Mutating a minibinder against a colicin immunity protein

The starting design was a 93-residue minibinder, modelled with a strand, two helices and nearby loops resting against a largely helical face of a colicin immunity protein from Enterobacterales.

Target sequence: MSIYLKDYIDSFIEKKITADEFADSYMSKWKCERDGNLLEKDEDHLSELLSSTFCLADMYNPDDDREEYELNEDQLRDGINKLVLDYLTKK

Starting design: RLVVIDFNRNGDYEDPDFRLYNPSAIIALLARIAEKVAEGMSPEDAAREVIADFAGPPSPDDVVVIDPDGEVLTIDDVDWDEVLERGKELANQ

Modelled complex:
């Protein structure tokens, strides 16, 4: 059941948690659901949101040595917010 | 138009474990691969490592669909030099 991951994403978008808290914890939670065969039960649009969010979280780097493709907190939140909006408008 | 990556732990493309369609997410995965290549890994080895870490426990067949036309390719069959170059072009837009 992946609604837990969606709720966690919403908490980050709503600024209830920081990117430092979100990125590692989300990736860990996502991997736990992957290993428990829960991700394969998600509808395609939700699956895309959750998997794409993992990839963006993996590119998060809070430090000044950030590569061009890496994201700071604002960029991560903006990218994930766009993914959520795309998810909500797809039918 | 878009690069699509399907992850399929048992080779059943009609029922994949999960999919990536979003260009930014695909660019993120390709950036991980490119980073390892820059550190000295072959493109194929870098791709195998990054995809295996993302796809989870060992799969009998690491199957990835890279082309929006739905052509099914294994990691060994993908032209990673071309895919990484396309990823760089997308990232720079």

On the binder's second strand, F18 lay against target W30, and L20 against target S51 and C55. Its first helix crossed target C55 and M59 and reached D58 and Y69, while its second helix met the target around W30 and R34. Every structure and every change in binding described here was computed, not measured. Each mutant was built on and compared with the best design so far, called the template.

The mutation R32->N was computed to be unfavorable. In the binder's first helix, R32 had lain against target D58 and formed a salt bridge with it. The mutant could not be placed reliably on the target, but a short, neutral asparagine would lack both the reach and the charge for that pairing.

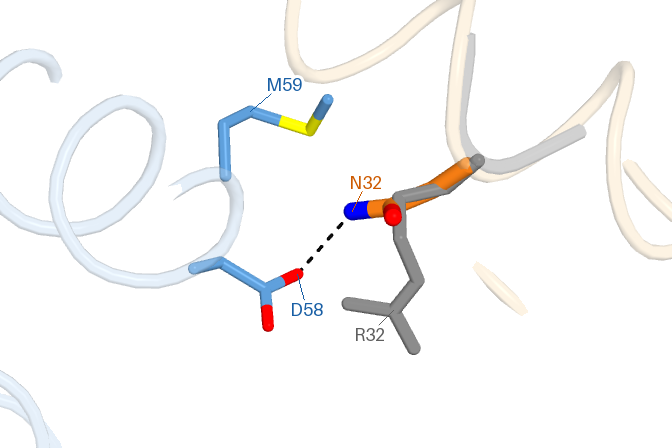
R32->N near target D58 and M59, with the old side chain in gray, the new one in orange and target residues in blue. The close-ups each come from a single predicted structure, whose polar contacts are dashed; the discussion ignores those that don't recur across predictions.

F54->W, in the second helix, came out behind in the prediction. Binder F54 had nestled among target W30, F54 and C55, with a backbone hydrogen bond to target R34. No dependable binding mode emerged for tryptophan, whose larger ring may have been too bulky for the site.

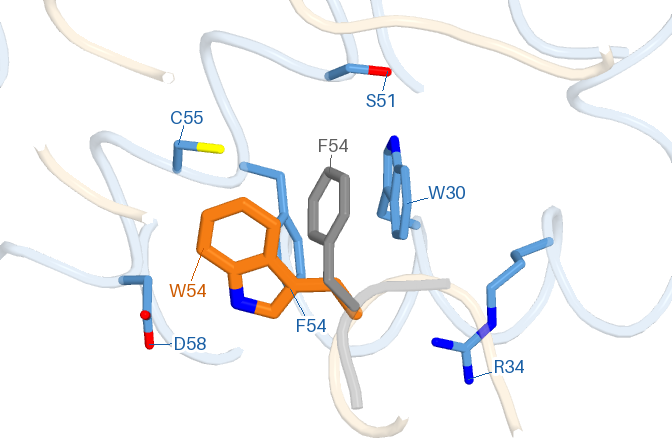
Binder F54->W among target W30, R34, F54, C55 and D58.

At the same position, F54->Q underperformed in silico. Its placement was also uncertain. A flexible, polar glutamine probably made a poor substitute for a flat ring against the target's aromatic side chains.

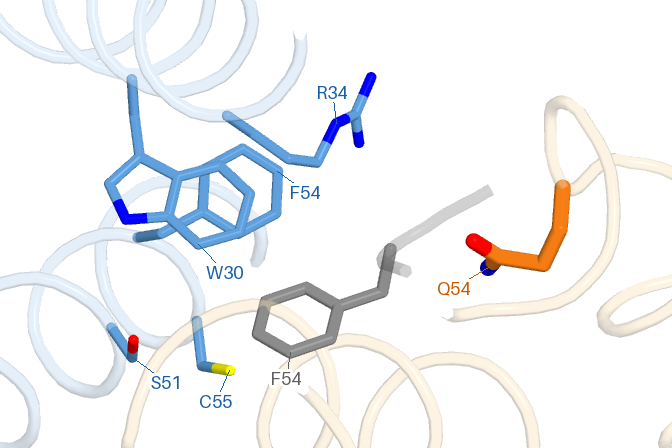
Binder F54->Q, laid onto the template's pose, with target W30, R34, F54 and C55.

Computed binding went down with L20->G/R32->Q/E35->F. The mutant gave up the leucine that covered target S51 and C55, the arginine paired with target D58 and the glutamate hydrogen-bonded to target Y69. With no trustworthy structure and several simultaneous changes, the cost could not be divided among them.

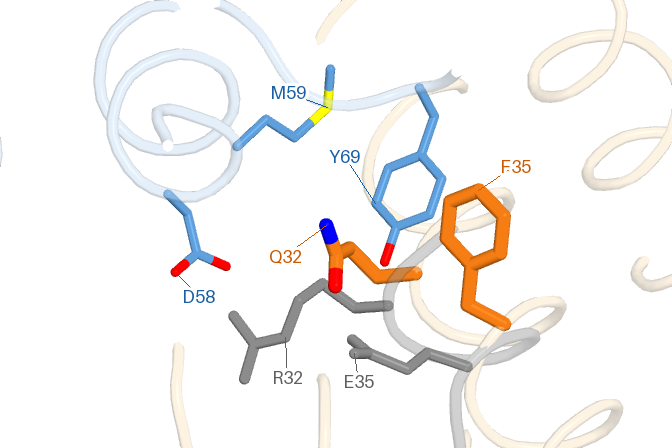
R32->Q and E35->F, laid onto the template's pose, with target D58, M59 and Y69.

F18->G/A25->Q/E35->D was predicted to destabilize the complex, and its position on the target was unresolved. Glycine removed the ring that had met target W30. Glutamine may have crowded the space where binder A25 touched target S52 and C55, and the shorter aspartate may have fallen short of target Y69.

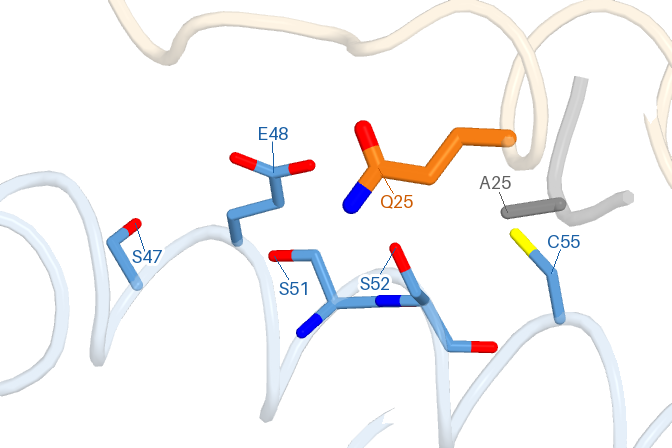
A25->Q with target S47, E48, S51, S52 and C55.

The loop mutation P58->V came out ahead in the prediction, and this mutant became the template. Neither residue kept a steady contact with the target, but the neighboring binder P57 now leaned on target R34. Replacing a rigid proline may have let the loop settle differently, an indirect route to a better fit.

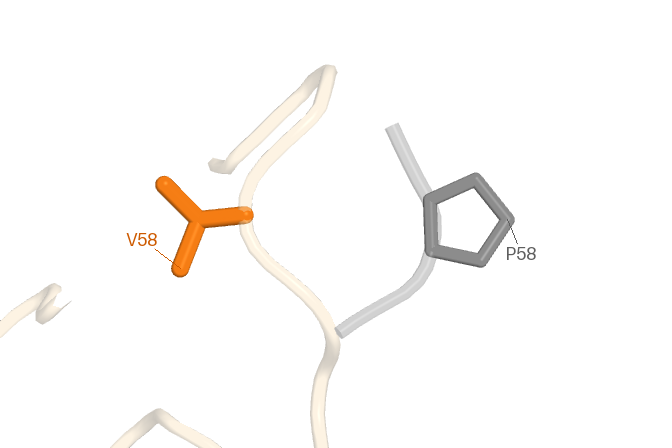
P58->V, with the old binder laid onto the new pose and no target residue near enough to draw.

Against this template, Y21->R/A34->E/F54->K was computed to be unfavorable. Binder R21 formed a salt bridge with target E48, while binder position 34 stayed off the interface. K54 reached target D58 with a salt bridge and still touched target F54, but lost the phenylalanine's contacts with target W30 and C55. The backbone hydrogen bond between binder D53 and target R34 also disappeared. The new charge pairs apparently did not repay what was lost.

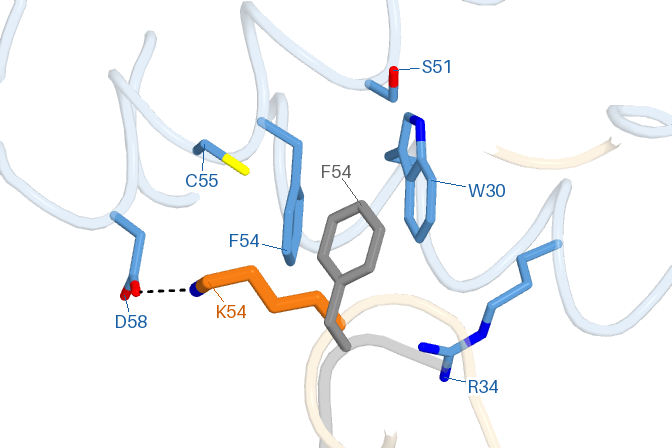
Binder F54->K among target W30, R34, F54, C55 and D58.

On its own, Y21->R outperformed the template in silico and was carried forward. The tyrosine, in the loop after the second strand, had rested on target E48, with a backbone hydrogen bond to it and a hydrogen bond to target K90. Arginine gave up those bonds but stayed against E48 and added a salt bridge, a plausible match for this acidic patch. Binder R1 also moved onto target R34. The previous mutant's deficit therefore probably came from A34->E, F54->K or both.

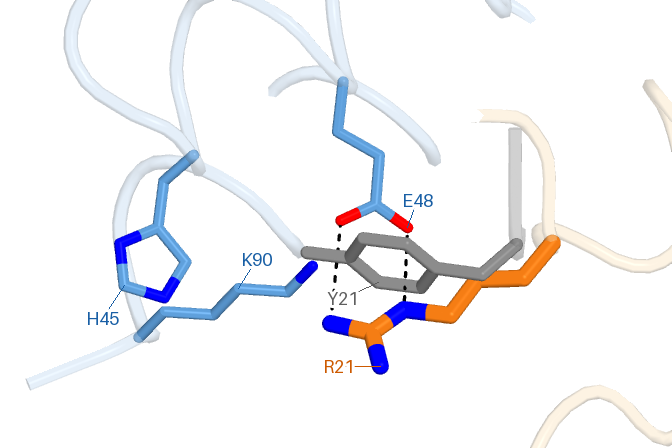
Y21->R with target H45, E48 and K90.

With A55->L in the second helix, computed binding fell. Alanine and leucine both merely grazed target R34, so the local contacts did not explain the result. Elsewhere, binder R1 lost its hold on that same target arginine.

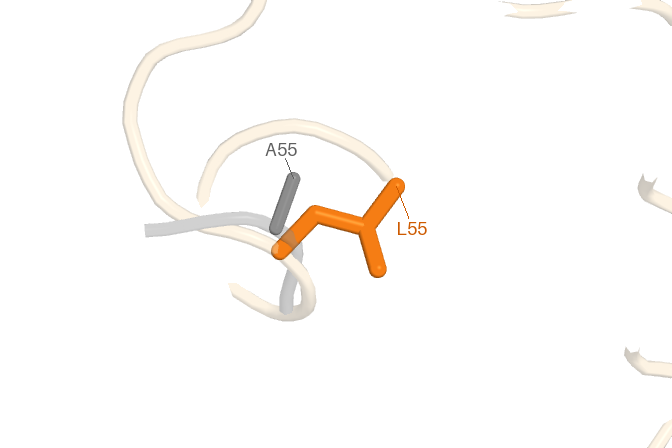
A55->L, with no target residue close enough to show.

D17->F/F54->H was predicted to stabilize the complex and became the template. Binder D17 had held a negative charge beside target E40, whereas phenylalanine lay against target R34 and L39 and kept the loop's backbone hydrogen bond to target S47. Binder H54 touched less of the target than phenylalanine had, but retained a ring against target F54 and added a hydrogen bond to target D58. Binder F18 took up contact with target S51 and C55. Relief of repulsion and the new polar bond were both plausible contributors, though neither mutation was tested alone.

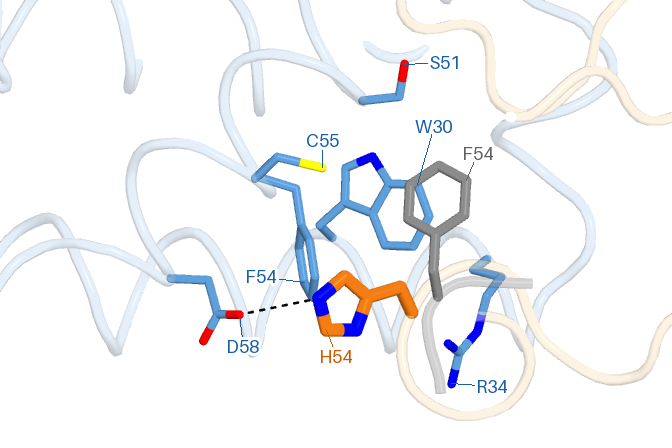
Binder F54->H among target W30, R34, F54, C55 and D58.

D53->G came out far behind in the prediction. In the second helix, D53 had made a salt bridge with target K31 and a backbone hydrogen bond to target R34. The mutant found no convincing position on the target. Glycine removed the charge and, being a poor helix former, may also have loosened the segment carrying binder H54.

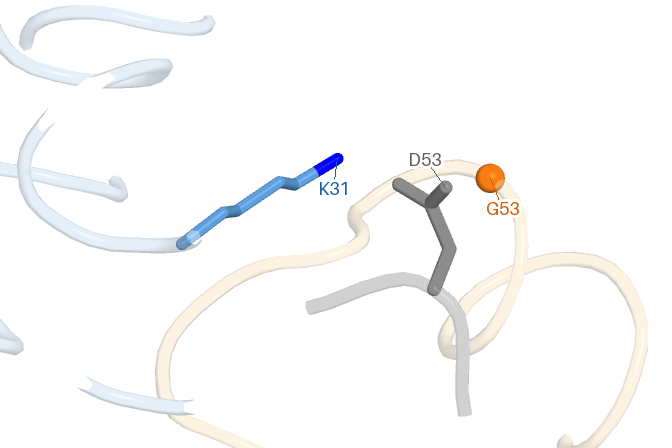
D53->G, laid onto the template's pose, with target K31.

N22->D was computed to be strongly unfavorable. Both side chains touched target L83 from the loop before the first helix, but aspartate brought a negative charge close to target D86. Binder P16 and F18 also lost some packing. Because the two residues are almost identical in shape, repulsion was the likeliest cause.

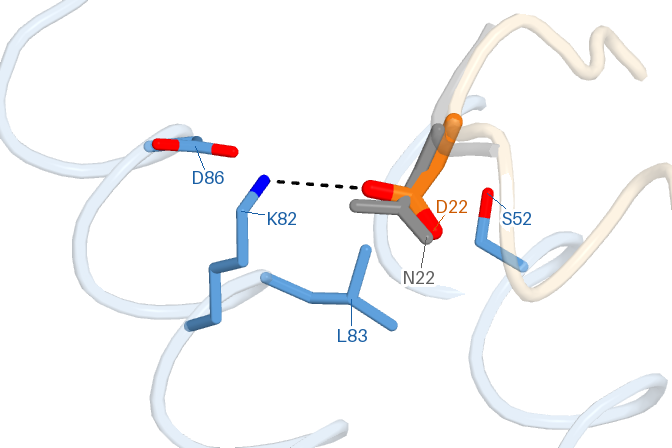
N22->D with target S52, K82, L83 and D86.

The F17->V mutant underperformed in silico. Valine lost the ring's contacts with target R34 and L39, and its backbone hydrogen bond went to target S51 instead of S47. Binder H54 also lost its bond to target D58. This suggested that the size of F17 mattered, beyond its being uncharged and hydrophobic.

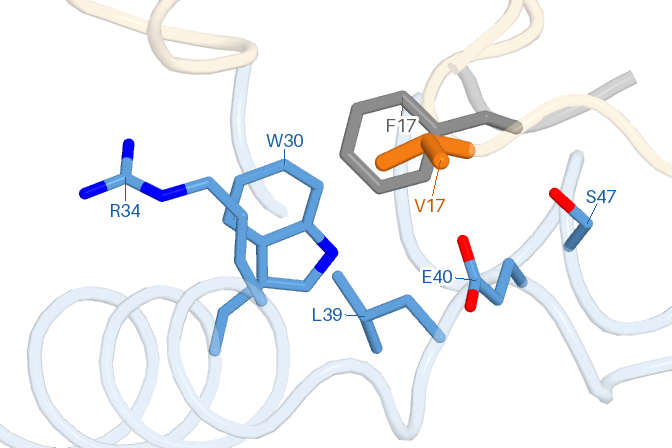
F17->V with target W30, R34, L39, E40 and S47.

Computed binding went up with R19->I/L29->F/A55->L, and all three mutations entered the template. On the strand, I19 kept the backbone hydrogen bond to target S51 and added side-chain contact with target D44 and E48. In the first helix, F29 reached target C55, where leucine had made no lasting contact. L55 settled against target W30, which alanine had only brushed. The gain probably reflected broader packing, although binder R1 also picked up hydrogen bonds to target R34 and N37.

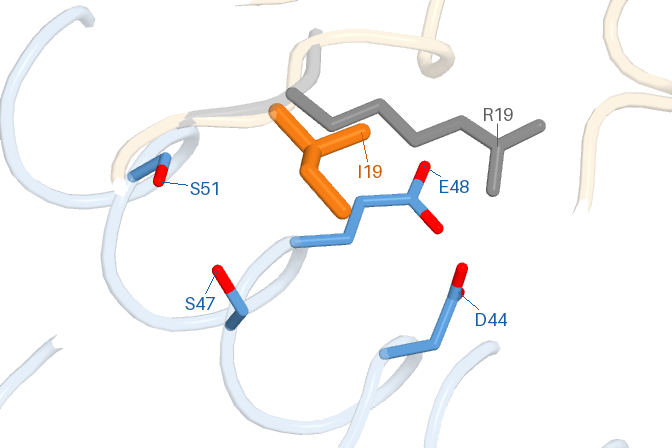
R19->I with target D44, S47, E48 and S51.

E35->K/N92->R was predicted to destabilize the complex. Binder E35 had lain against target Y69 and hydrogen-bonded to it, despite the nearby negative charge of target E70, while lysine scarcely reached the tyrosine. Position 92, in the binder's third helix, had no stable contact before or after. Losing the tyrosine interaction was the more visible explanation, though it was not isolated.

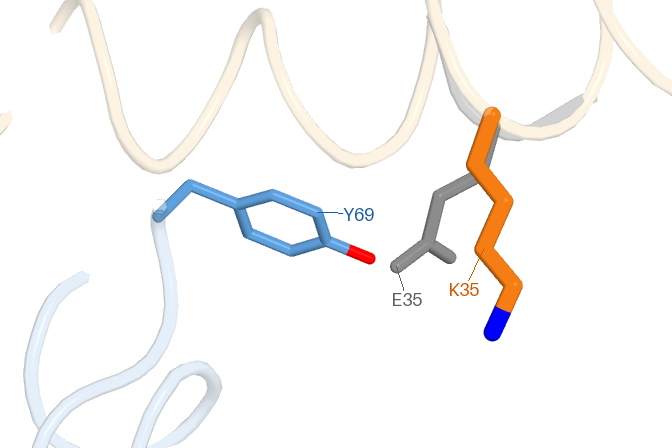
E35->K beside target Y69.

L2->R, near the binder's N terminus, came out behind in the prediction. Neither side chain engaged the target, but the adjacent binder R1 lost its hydrogen bonds to target N37 and the R34 backbone, along with its salt bridge to target E40. The mutation may have acted by displacing its neighbor.

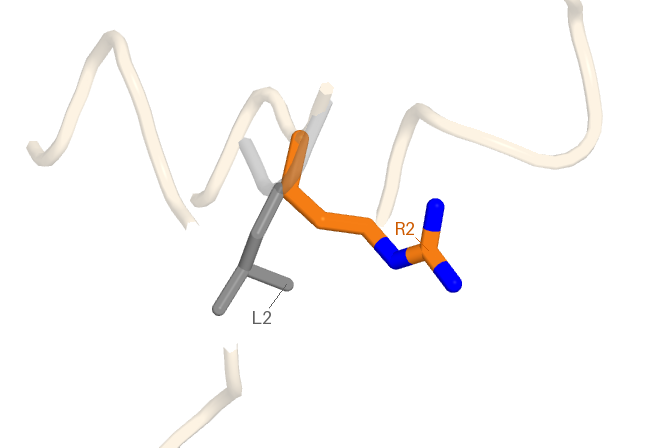
L2->R, with no target residue within drawing distance.

The loop mutation R9->G left computed binding essentially unchanged, so the template was kept. Glycine removed a positive charge near target K90, and binder R21 gained hydrogen bonds to target H45 and E48. Either the repulsion was mild or extra loop flexibility offset the benefit.

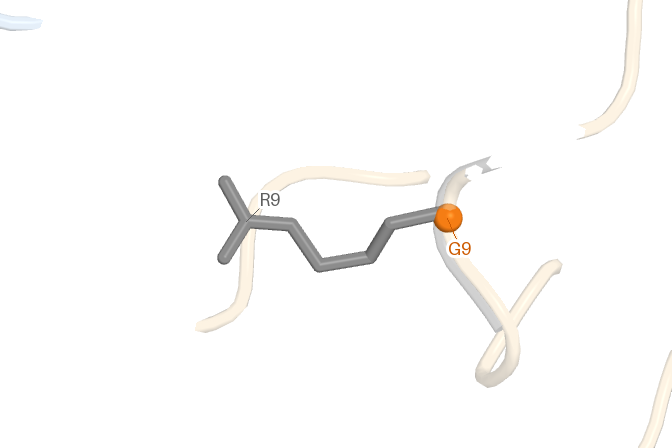
R9->G, with no target residue near enough to appear.

I19->T/L20->M underperformed by a wide margin in silico. Threonine kept the backbone hydrogen bond to target S51 and the contact with target E48, but no longer touched target D44. Methionine stayed on target C55 and left S51, and binder R1 lost its hydrogen bonds to target R34 and N37. The strand seemed to fit better with the branched hydrophobic pair, although either mutation could have dominated.

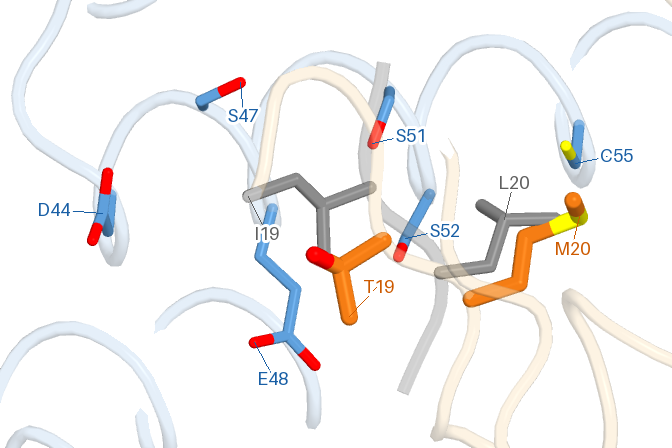
I19->T/L20->M with target D44, E48, S51 and C55.

The reversion L55->A was computed to be unfavorable. Alanine lost the leucine's contact with target W30 and only skimmed target R34, while binder R1 lost its salt bridge to target E40. Leucine was thus preferred here, although it had been a setback in an earlier template. Its value apparently depended on surrounding mutations that let it reach the tryptophan.

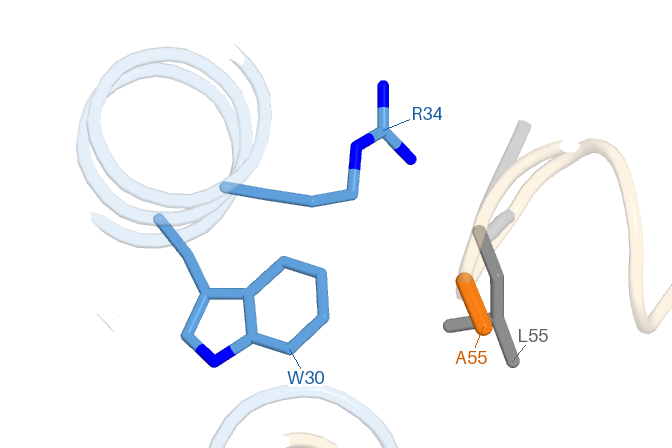
L55->A with target W30 and R34.

The best design overall carried D17->F/R19->I/Y21->R/L29->F/F54->H/A55->L/P58->V. It came out far ahead of the starting design in the prediction, and its interface was modelled with confidence.

Final design: RLVVIDFNRNGDYEDPFFILRNPSAIIAFLARIAEKVAEGMSPEDAAREVIADHLGPVSPDDVVVIDPDGEVLTIDDVDWDEVLERGKELANQ

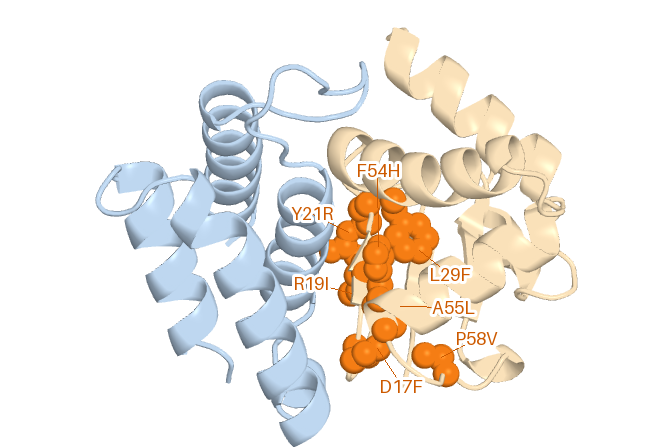
The whole final complex, with the target in pale blue, the binder in pale orange and side chains that differ from the start as orange spheres.

Taken together, the predictions favored a binder that covered target W30, L39, S51 and C55 with hydrophobic side chains: a large ring at binder position 17, a strand bearing F18, I19 and L20, and leucine at 55 where it could reach target W30. Binder F29 and a small A25 fitted this picture, though they, like the strand residues, were only changed in combination. At binder position 54, the preferred designs had a modest ring, either phenylalanine or a histidine able to bond with target D58.

Around that center, the predictions favored arginine at binder position 21 for target D44 and E48, arginine at 32 for target D58, aspartate at 53 for target K31 and probably glutamate at 35 for target Y69. Away from direct contact, they preferred valine to proline at binder position 58 and leucine to arginine at 2. They disfavored tryptophan or glutamine at binder position 54 and valine in place of F17, and weighed most heavily against an acid at 22 beside target D86, glycine at 53, and threonine with methionine at 19 and 20.